# Mutating a minibinder against a heavy metal transport/detoxification protein

The target was a heavy metal transport/detoxification protein from Bacteroidota, or possibly one domain of it.

Target sequence: METVKFKTNIKCMGCVAKVSAGMNELVGENNWEVDVTSTEKTLTVIKQDGITKEDVVAAVNAAGFKAEA

Starting binder: SNEELEDAGVTLATLERLIRRYARRQRRYVRRVGMSEDEFIHMMRDVARVFVEQGRAGRMARFLREVRGPDPVRSLQRFIRS

The predicted pose of the binder on its target:
């Protein structure tokens, strides 16, 4: 499967909980993960037809966090 | 629904009690990931606050009562995303 990675400021499990609703709605609960232990707090998203990098950034921003591809 | 009624009755204090019990039951697995029991409880409380704010405290209470396994940190992230 192809993935896209984003640098984020999603730094804790509570933060993951806050972003989960939007990410689940956008890509599905099994299609994303955050490595809160990495320096970049990497969000990994499985590529899906019709979903852009900008869509992911918007979903993260709506939850109060930042992301960049 | 029963989930909505259970959520209405579950407080942060209830979740904190359940978290401490869960941490004791999972103690050896928590130690294996290099995390102190206090660090694990702190992480769980941060999640609990969010679930209370979202009206989802009952889902977390069910997780804390029912879920067991050798990787409690990964189990938590999987639950959070579910």
């Amino acid at each position: 499967m192809e993935t896209v990675k984003f640098k984020t400021n999603i730094k804790c499990m509570g933060c993951v909980a806050k972003v989960s609703a939007g990410m689940n709605e956008l890509v599905g609960e099994n299609n994303w993960e955050v490595d809160v232990t990495s320096t970049e707090k990497t969000l990994t998203v499985i590529k899906q037809d019709g979903i852009t990098k900008e869509d992911v950034v918007a979903a993260v921003n709506a939850a109060g966090f930042k992301a960049e591809a | 629904s029963n989930e909505e009624l259970e959520d209405a009755g579950v407080t942060l204090a209830t979740l904190e009690r359940l978290i401490r019990r869960y941490a004791r039951r999972q103690r050896r697995y928590v130690r294996r990931v290099g995390m102190s029991e206090d660090e694990f409880i702190h992480m769980m409380r941060d999640v609990a606050r969010v679930f209370v704010e979202q009206g989802r405290a009952g889902r977390m209470a069910r997780f804390l009562r029912e879920v067991r396994g050798p990787d409690p940190v990964r189990s938590l992230q999987r639950f959070i995303r579910s």

All structures and changes in binding were predicted by computation, and none was confirmed by measurement.

Round 1. The predicted outcome of M43K/V73T for engagement of the target was a loss, so the starting binder remained the reference. M43 in helix 3 had packed against target M13, which V73 in helix 5 only grazed. The variant could not be placed reliably, but charged or polar groups plausibly made poor neighbours for that greasy methionine.

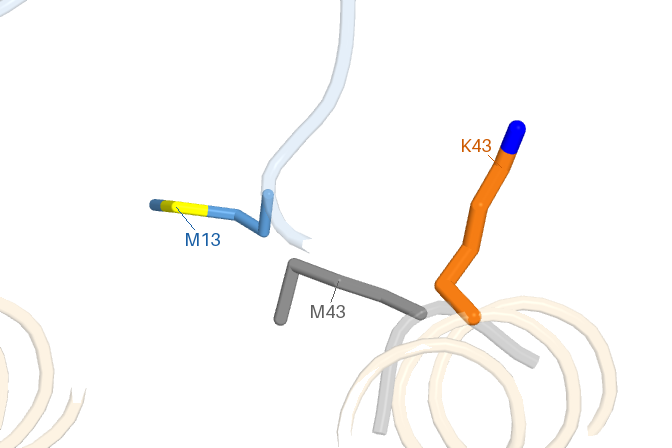
M43K laid onto the earlier pose near target M13, with the old side chain gray, the new one orange and target residues blue. These views use one predicted model apiece and draw its polar contacts as dashes; the discussion ignores those that don't recur across predictions.

Round 2. Once M43Y/I80M was made, the binder was expected to grip the target more loosely than the reference. Both original residues had touched target M13, and I80 in helix 5 had also covered target V16 and A17. No dependable pose emerged, though the new shapes may have fitted this nonpolar patch less well.

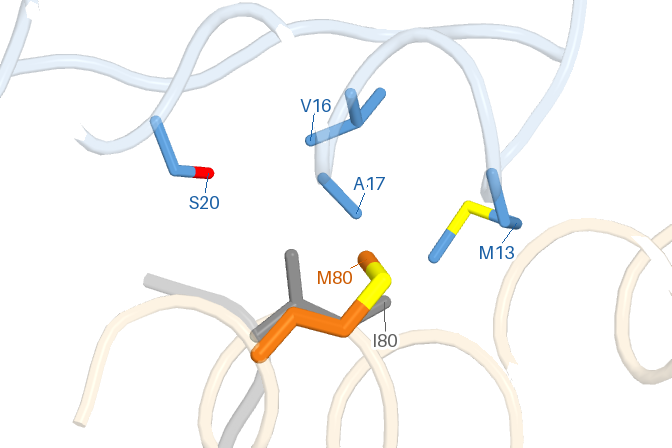
I80M beside target M13, V16, A17 and S20.

Round 3. The R81I variant showed stronger predicted binding and became the reference. In helix 5, arginine had hydrogen-bonded to the backbone of target W32 and, through its own backbone, to target N24. Isoleucine kept the packing against target W32, added packing against target N30 and exchanged those bonds for a backbone-to-backbone bond with N30. A compact hydrocarbon side chain probably suited the tryptophan's surroundings better.

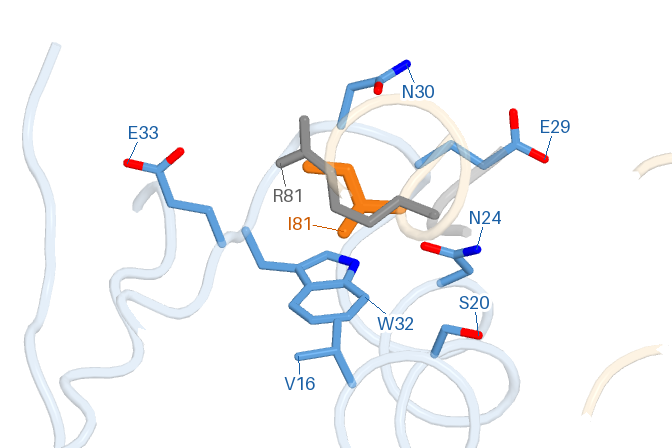
R81I among target residues including N24, N30 and W32.

Round 4. The computed outcome of M43F/S82T was a large loss of binding. M43 had rested on target M13, while the terminal S82 had only brushed target N24, E29 and N30. The variant's placement was uncertain, but a rigid ring may have been a poor substitute for flexible methionine.

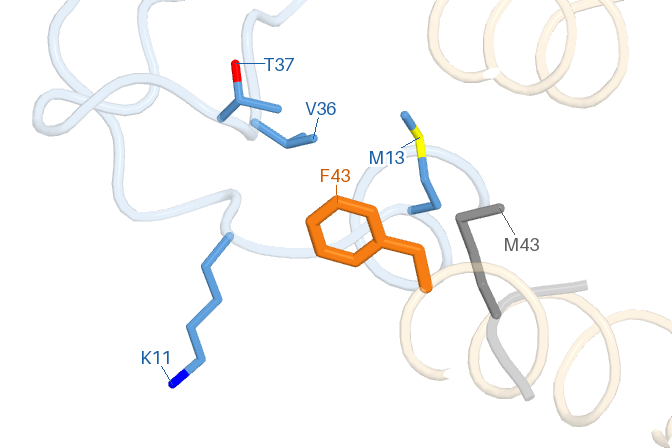
M43F near target K11, M13, V36 and T37.

Round 5. What Q54R/L76V produced in the model was much weaker binding. R54 in helix 3 gained a hydrogen bond to the backbone of target A17, but the shorter V76 in helix 5 scarcely reached target M13, where leucine had packed. Binder F51 also left target A17, so lost nonpolar contact may have outweighed the new bond.

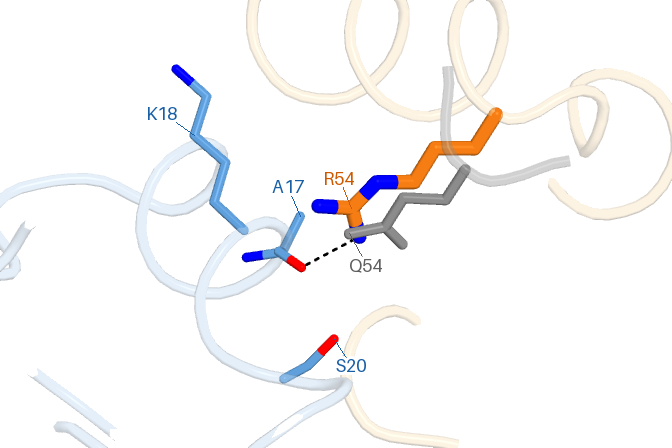
Q54R beside target A17, K18 and S20.

Round 6. When introduced into the binder, L76F/Q77E impaired predicted binding. F76 lost leucine's contact with target M13. E77 still lay against that methionine but lacked glutamine's hydrogen bond to the backbone of target V34, consistent with a carboxylate having no hydrogen to donate. Either helix 5 mutation could have been responsible.

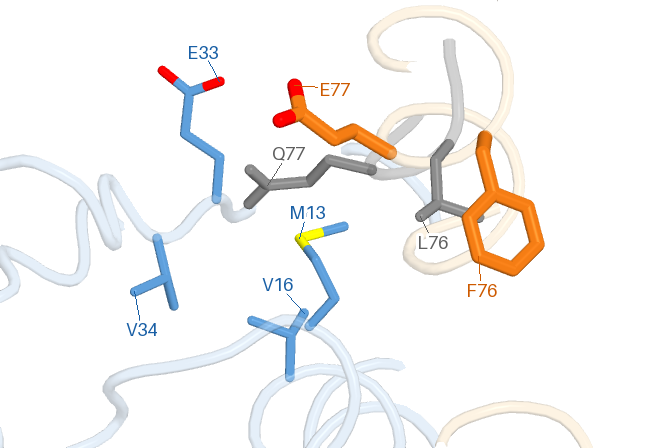
L76F and Q77E with target M13, V16, E33 and V34.

Round 7. For V73Y/S82Q, the modelled outcome for target engagement was a loss. Y73 packed against target M13, which valine had hardly reached, and Q82 stayed as marginal to the interface as serine. These contacts did not explain the decline.

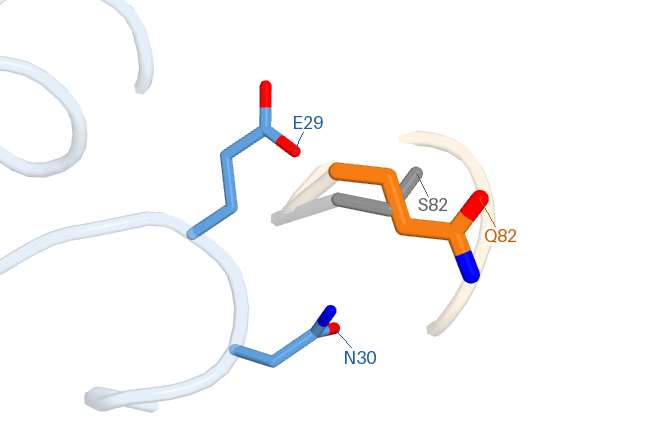
S82Q near target E29 and N30.

Round 8. With Q77N/F79L, the binder was predicted to grip more tightly, and both mutations were carried forward. N77 gave up the bond to target V34 but packed against target M13 and E33, while position 79, also in helix 5, stayed off the interface. Binder Q54 and R56 gained hydrogen bonds to the target's A17 backbone and S20, respectively. These may have helped, but neither mutation could be credited alone.

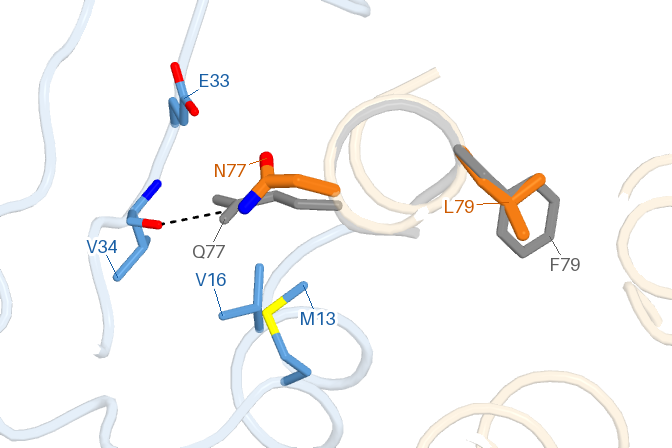
Q77N and F79L with target M13, V16, E33 and V34.

Round 9. The M60F/V67H/N77Q variant was expected to bind more strongly and became the reference. Neither position 60 in helix 4 nor loop position 67 held a steady target contact. The restored Q77 regained its bond to the target V34 backbone and packed against target M13, V16 and V34. The pose shifted, adding contacts from helix 5 and shedding some from helix 3, which left each mutation's share unclear.

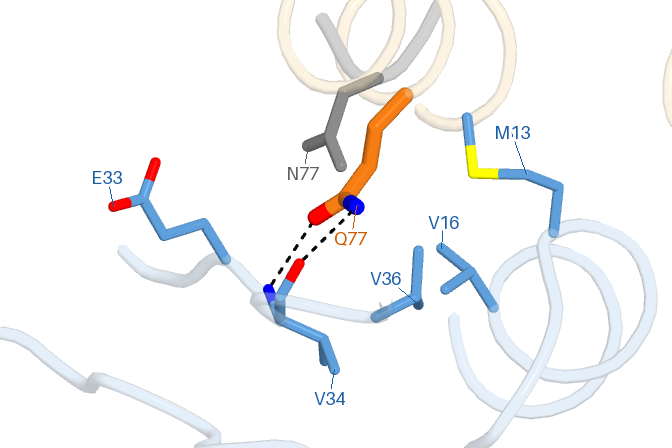
N77Q beside target M13, V16, E33, V34 and V36.

Round 10. The predicted result of M35K/R74Y/I81E was a large loss of binding. Loop residue M35 had merely skimmed target T37, but R74 in helix 5 had formed a salt bridge with target E33, and I81 had nestled against target V16, E29 and W32. No trustworthy pose was obtained. Removing a positive charge and adding a negative one near target glutamates was a plausible cause.

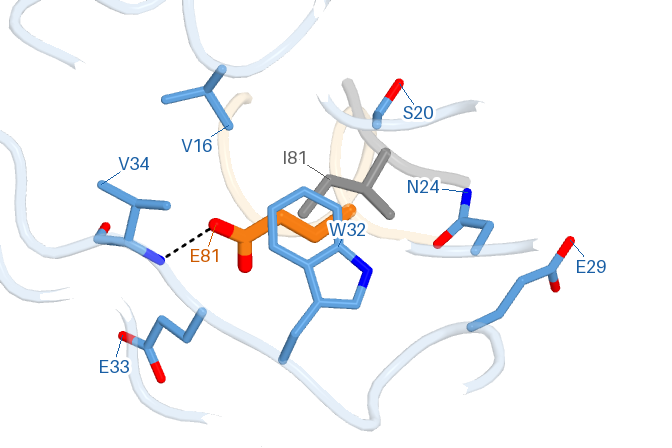
I81E among target residues including V16, E29, W32 and E33.

Round 11. V50N/R74Y produced far weaker computed binding. In helix 3, the polar N50 lost valine's packing against target A17, while the uncharged Y74 made only glancing contact with target E33. Losing the salt bridge probably mattered, although the lost packing could also have contributed.

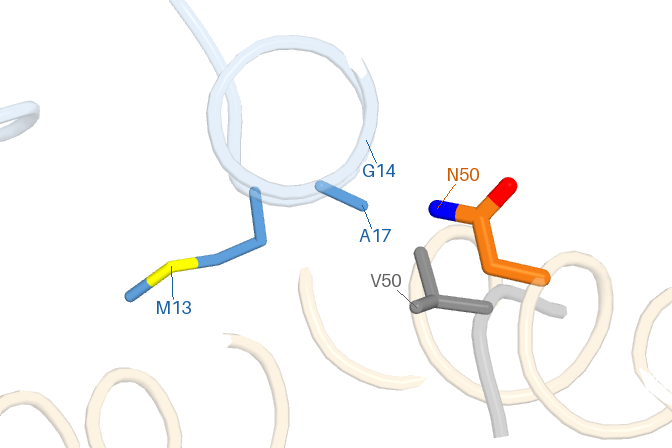
V50N near target M13, G14 and A17.

Round 12. Introducing Q77F had no real effect on predicted binding, and it was not kept. The ring gave up glutamine's contact with target M13 and its bond to the target V34 backbone, lying across target V16, W32, E33 and V34. That packing, with a new salt bridge from binder R78 to target E33, may have balanced the losses.

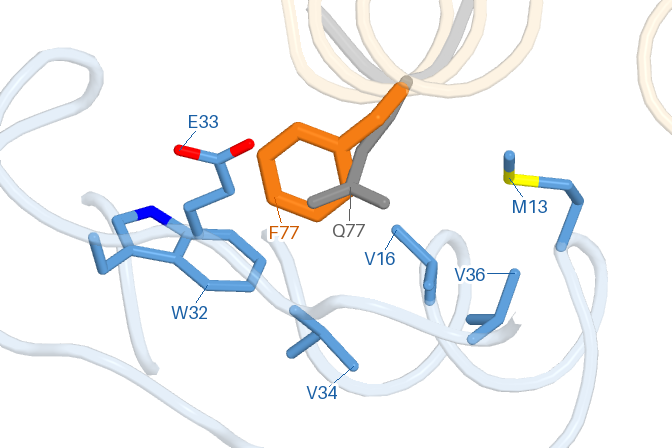
Q77F among target residues including V16, W32, E33 and V34.

Round 13. The predicted outcome of V30A/G69P for target engagement was an improvement, and this variant became the reference. Neither position 30 in helix 2 nor loop position 69 touched the target steadily, before or after, so contacts offered no explanation. Replacing flexible glycine with proline might have stiffened the loop.

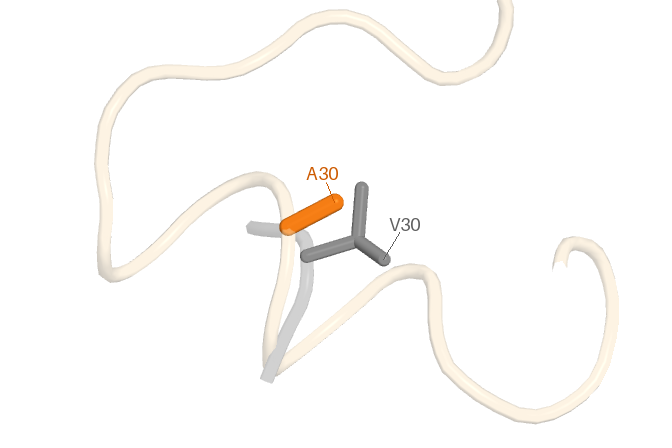
V30A, with no target residue close enough to be drawn.

Round 14. Once Y29E was made, the modelled grip was much looser than that of the reference. Y29 in helix 2 had only grazed target T37, and glutamate made no lasting contact. So small an interface change hardly accounted for the result; the ring may instead have supported the binder's own fold.

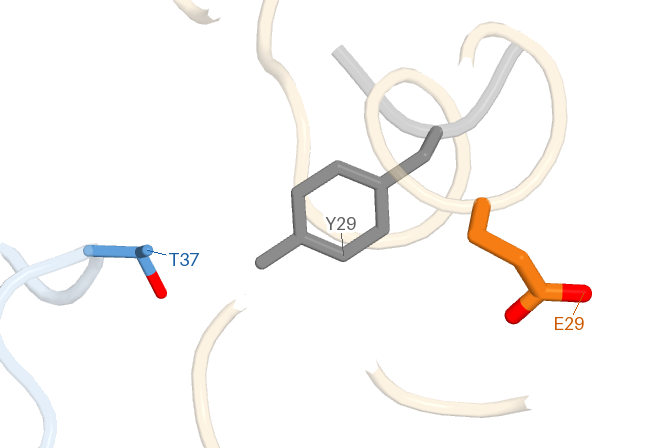
Y29E near target T37.

Round 15. The V50A/I81R variant showed weaker predicted binding. Position 50 was by then peripheral and remained so. R81 hydrogen-bonded to the backbones of target E29 and W32 but lost isoleucine's packing against target V16 and E29. Together with round 3, this suggested that nonpolar fit mattered more here than extra hydrogen bonds.

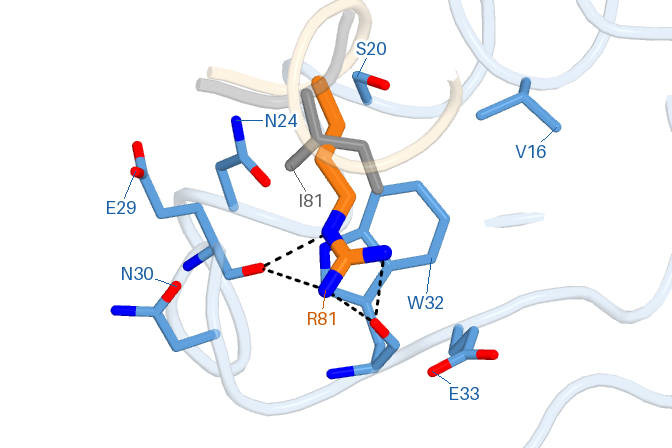
I81R among target residues including V16, N24, E29 and W32.

Round 16. The computed outcome of Q77F/R78Q was a steep loss of binding. F77 packed as in round 12, while Q78 in helix 5 lost arginine's light contacts with target N30 and E33. Since Q77F alone had been neutral in an earlier reference, suspicion fell on R78Q, which ruled out the salt bridge that had then accompanied the ring.

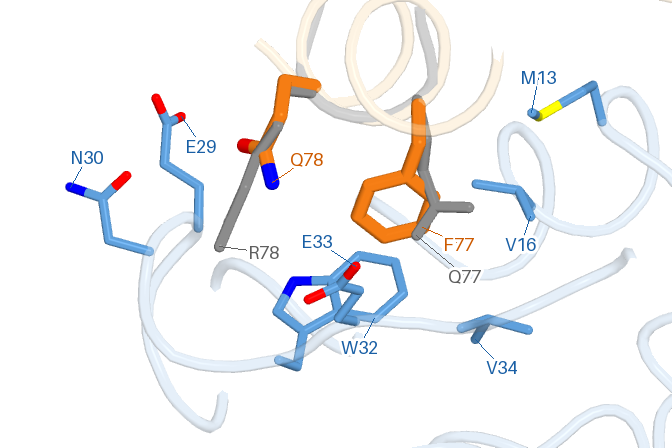
Q77F and R78Q with target residues including E29, W32, E33 and V34.

Round 17. What R74H/I81W produced was much weaker predicted binding. R74 had paired with target E33, and I81 had fitted against target V16, E29 and W32. The new pose was too uncertain to interpret, but a shorter, mostly neutral histidine would struggle to keep the salt bridge, and tryptophan may have been too bulky.

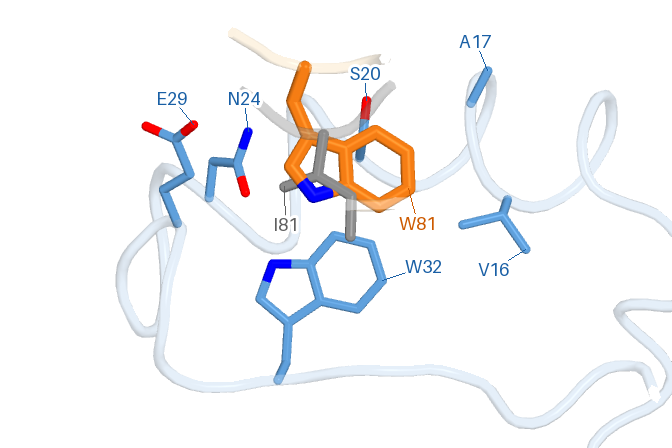
I81W among target residues including V16, N24, E29 and W32.

Round 18. When introduced, D46I/V73N severely impaired modelled binding. D46 in helix 3 had hydrogen-bonded to the backbone of target M13 and G14, whereas isoleucine could only pack against target G14 and K18. N73 still touched target M13, but the pose shifted, breaking binder R74's salt bridge and binder I81's contacts with target V16 and N24. The aspartate may have held the binder in register.

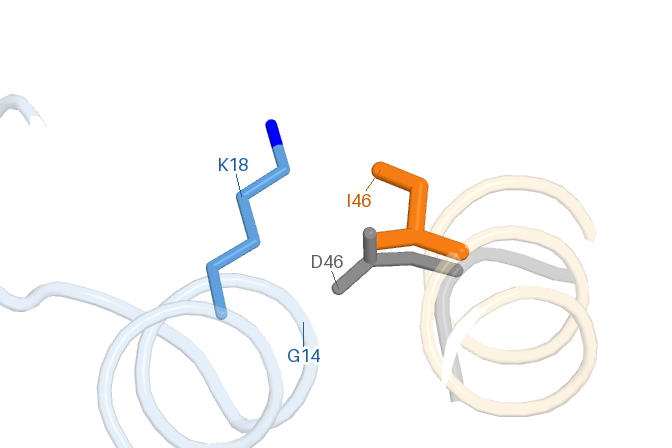
D46I near target G14 and K18, with the old binder laid onto the new pose.

Round 19. For D46H/R74M, the predicted outcome for target engagement was a large loss. H46 lost aspartate's bonds to the target backbone and found no steady replacement. M74 lay against target E33 but could not pair with its charge. Either missing polar interaction might have explained the drop.

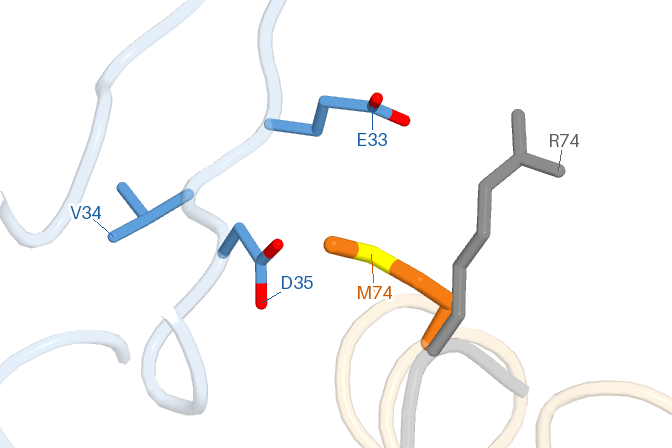
R74M beside target E33, V34 and D35.

The best design was the reference from round 13, which carried V30A/M60F/V67H/G69P/F79L/R81I. Its interface was modelled with confidence, and its predicted binding was far stronger than that of the starting binder.

Final binder: SNEELEDAGVTLATLERLIRRYARRQRRYARRVGMSEDEFIHMMRDVARVFVEQGRAGRFARFLREHRPPDPVRSLQRLIIS

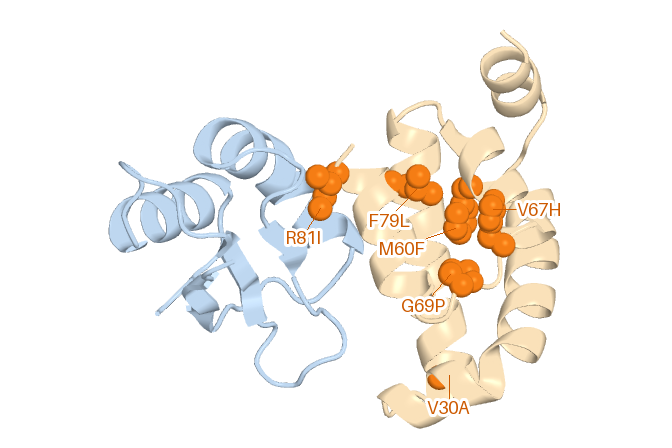
The final complex, with the target pale blue, the binder pale orange and side chains that differ from the start as orange spheres.

The predictions favored a binder that covered target M13, V16 and A17 with mostly nonpolar side chains, here V47, V73, I80 and I81, while binder V33 rested on target T37. The clearest preference was at binder position 81, beside target W32, where isoleucine outperformed arginine. At binder position 77, glutamine combined packing with a bond to the target V34 backbone, although phenylalanine did about as well with R78 present.

They also favored polar anchors on the binder: aspartate at 46 for the backbone of target M13 and G14, and arginine at 74, and probably 78, near target E33. Away from the main interface, they argued against replacing binder Y29 with glutamate. Other changes to avoid, each tested only alongside further mutations, were removing those anchors, replacing L76 with valine or phenylalanine, putting lysine or an aromatic ring at 43, and putting glutamate or tryptophan at 81.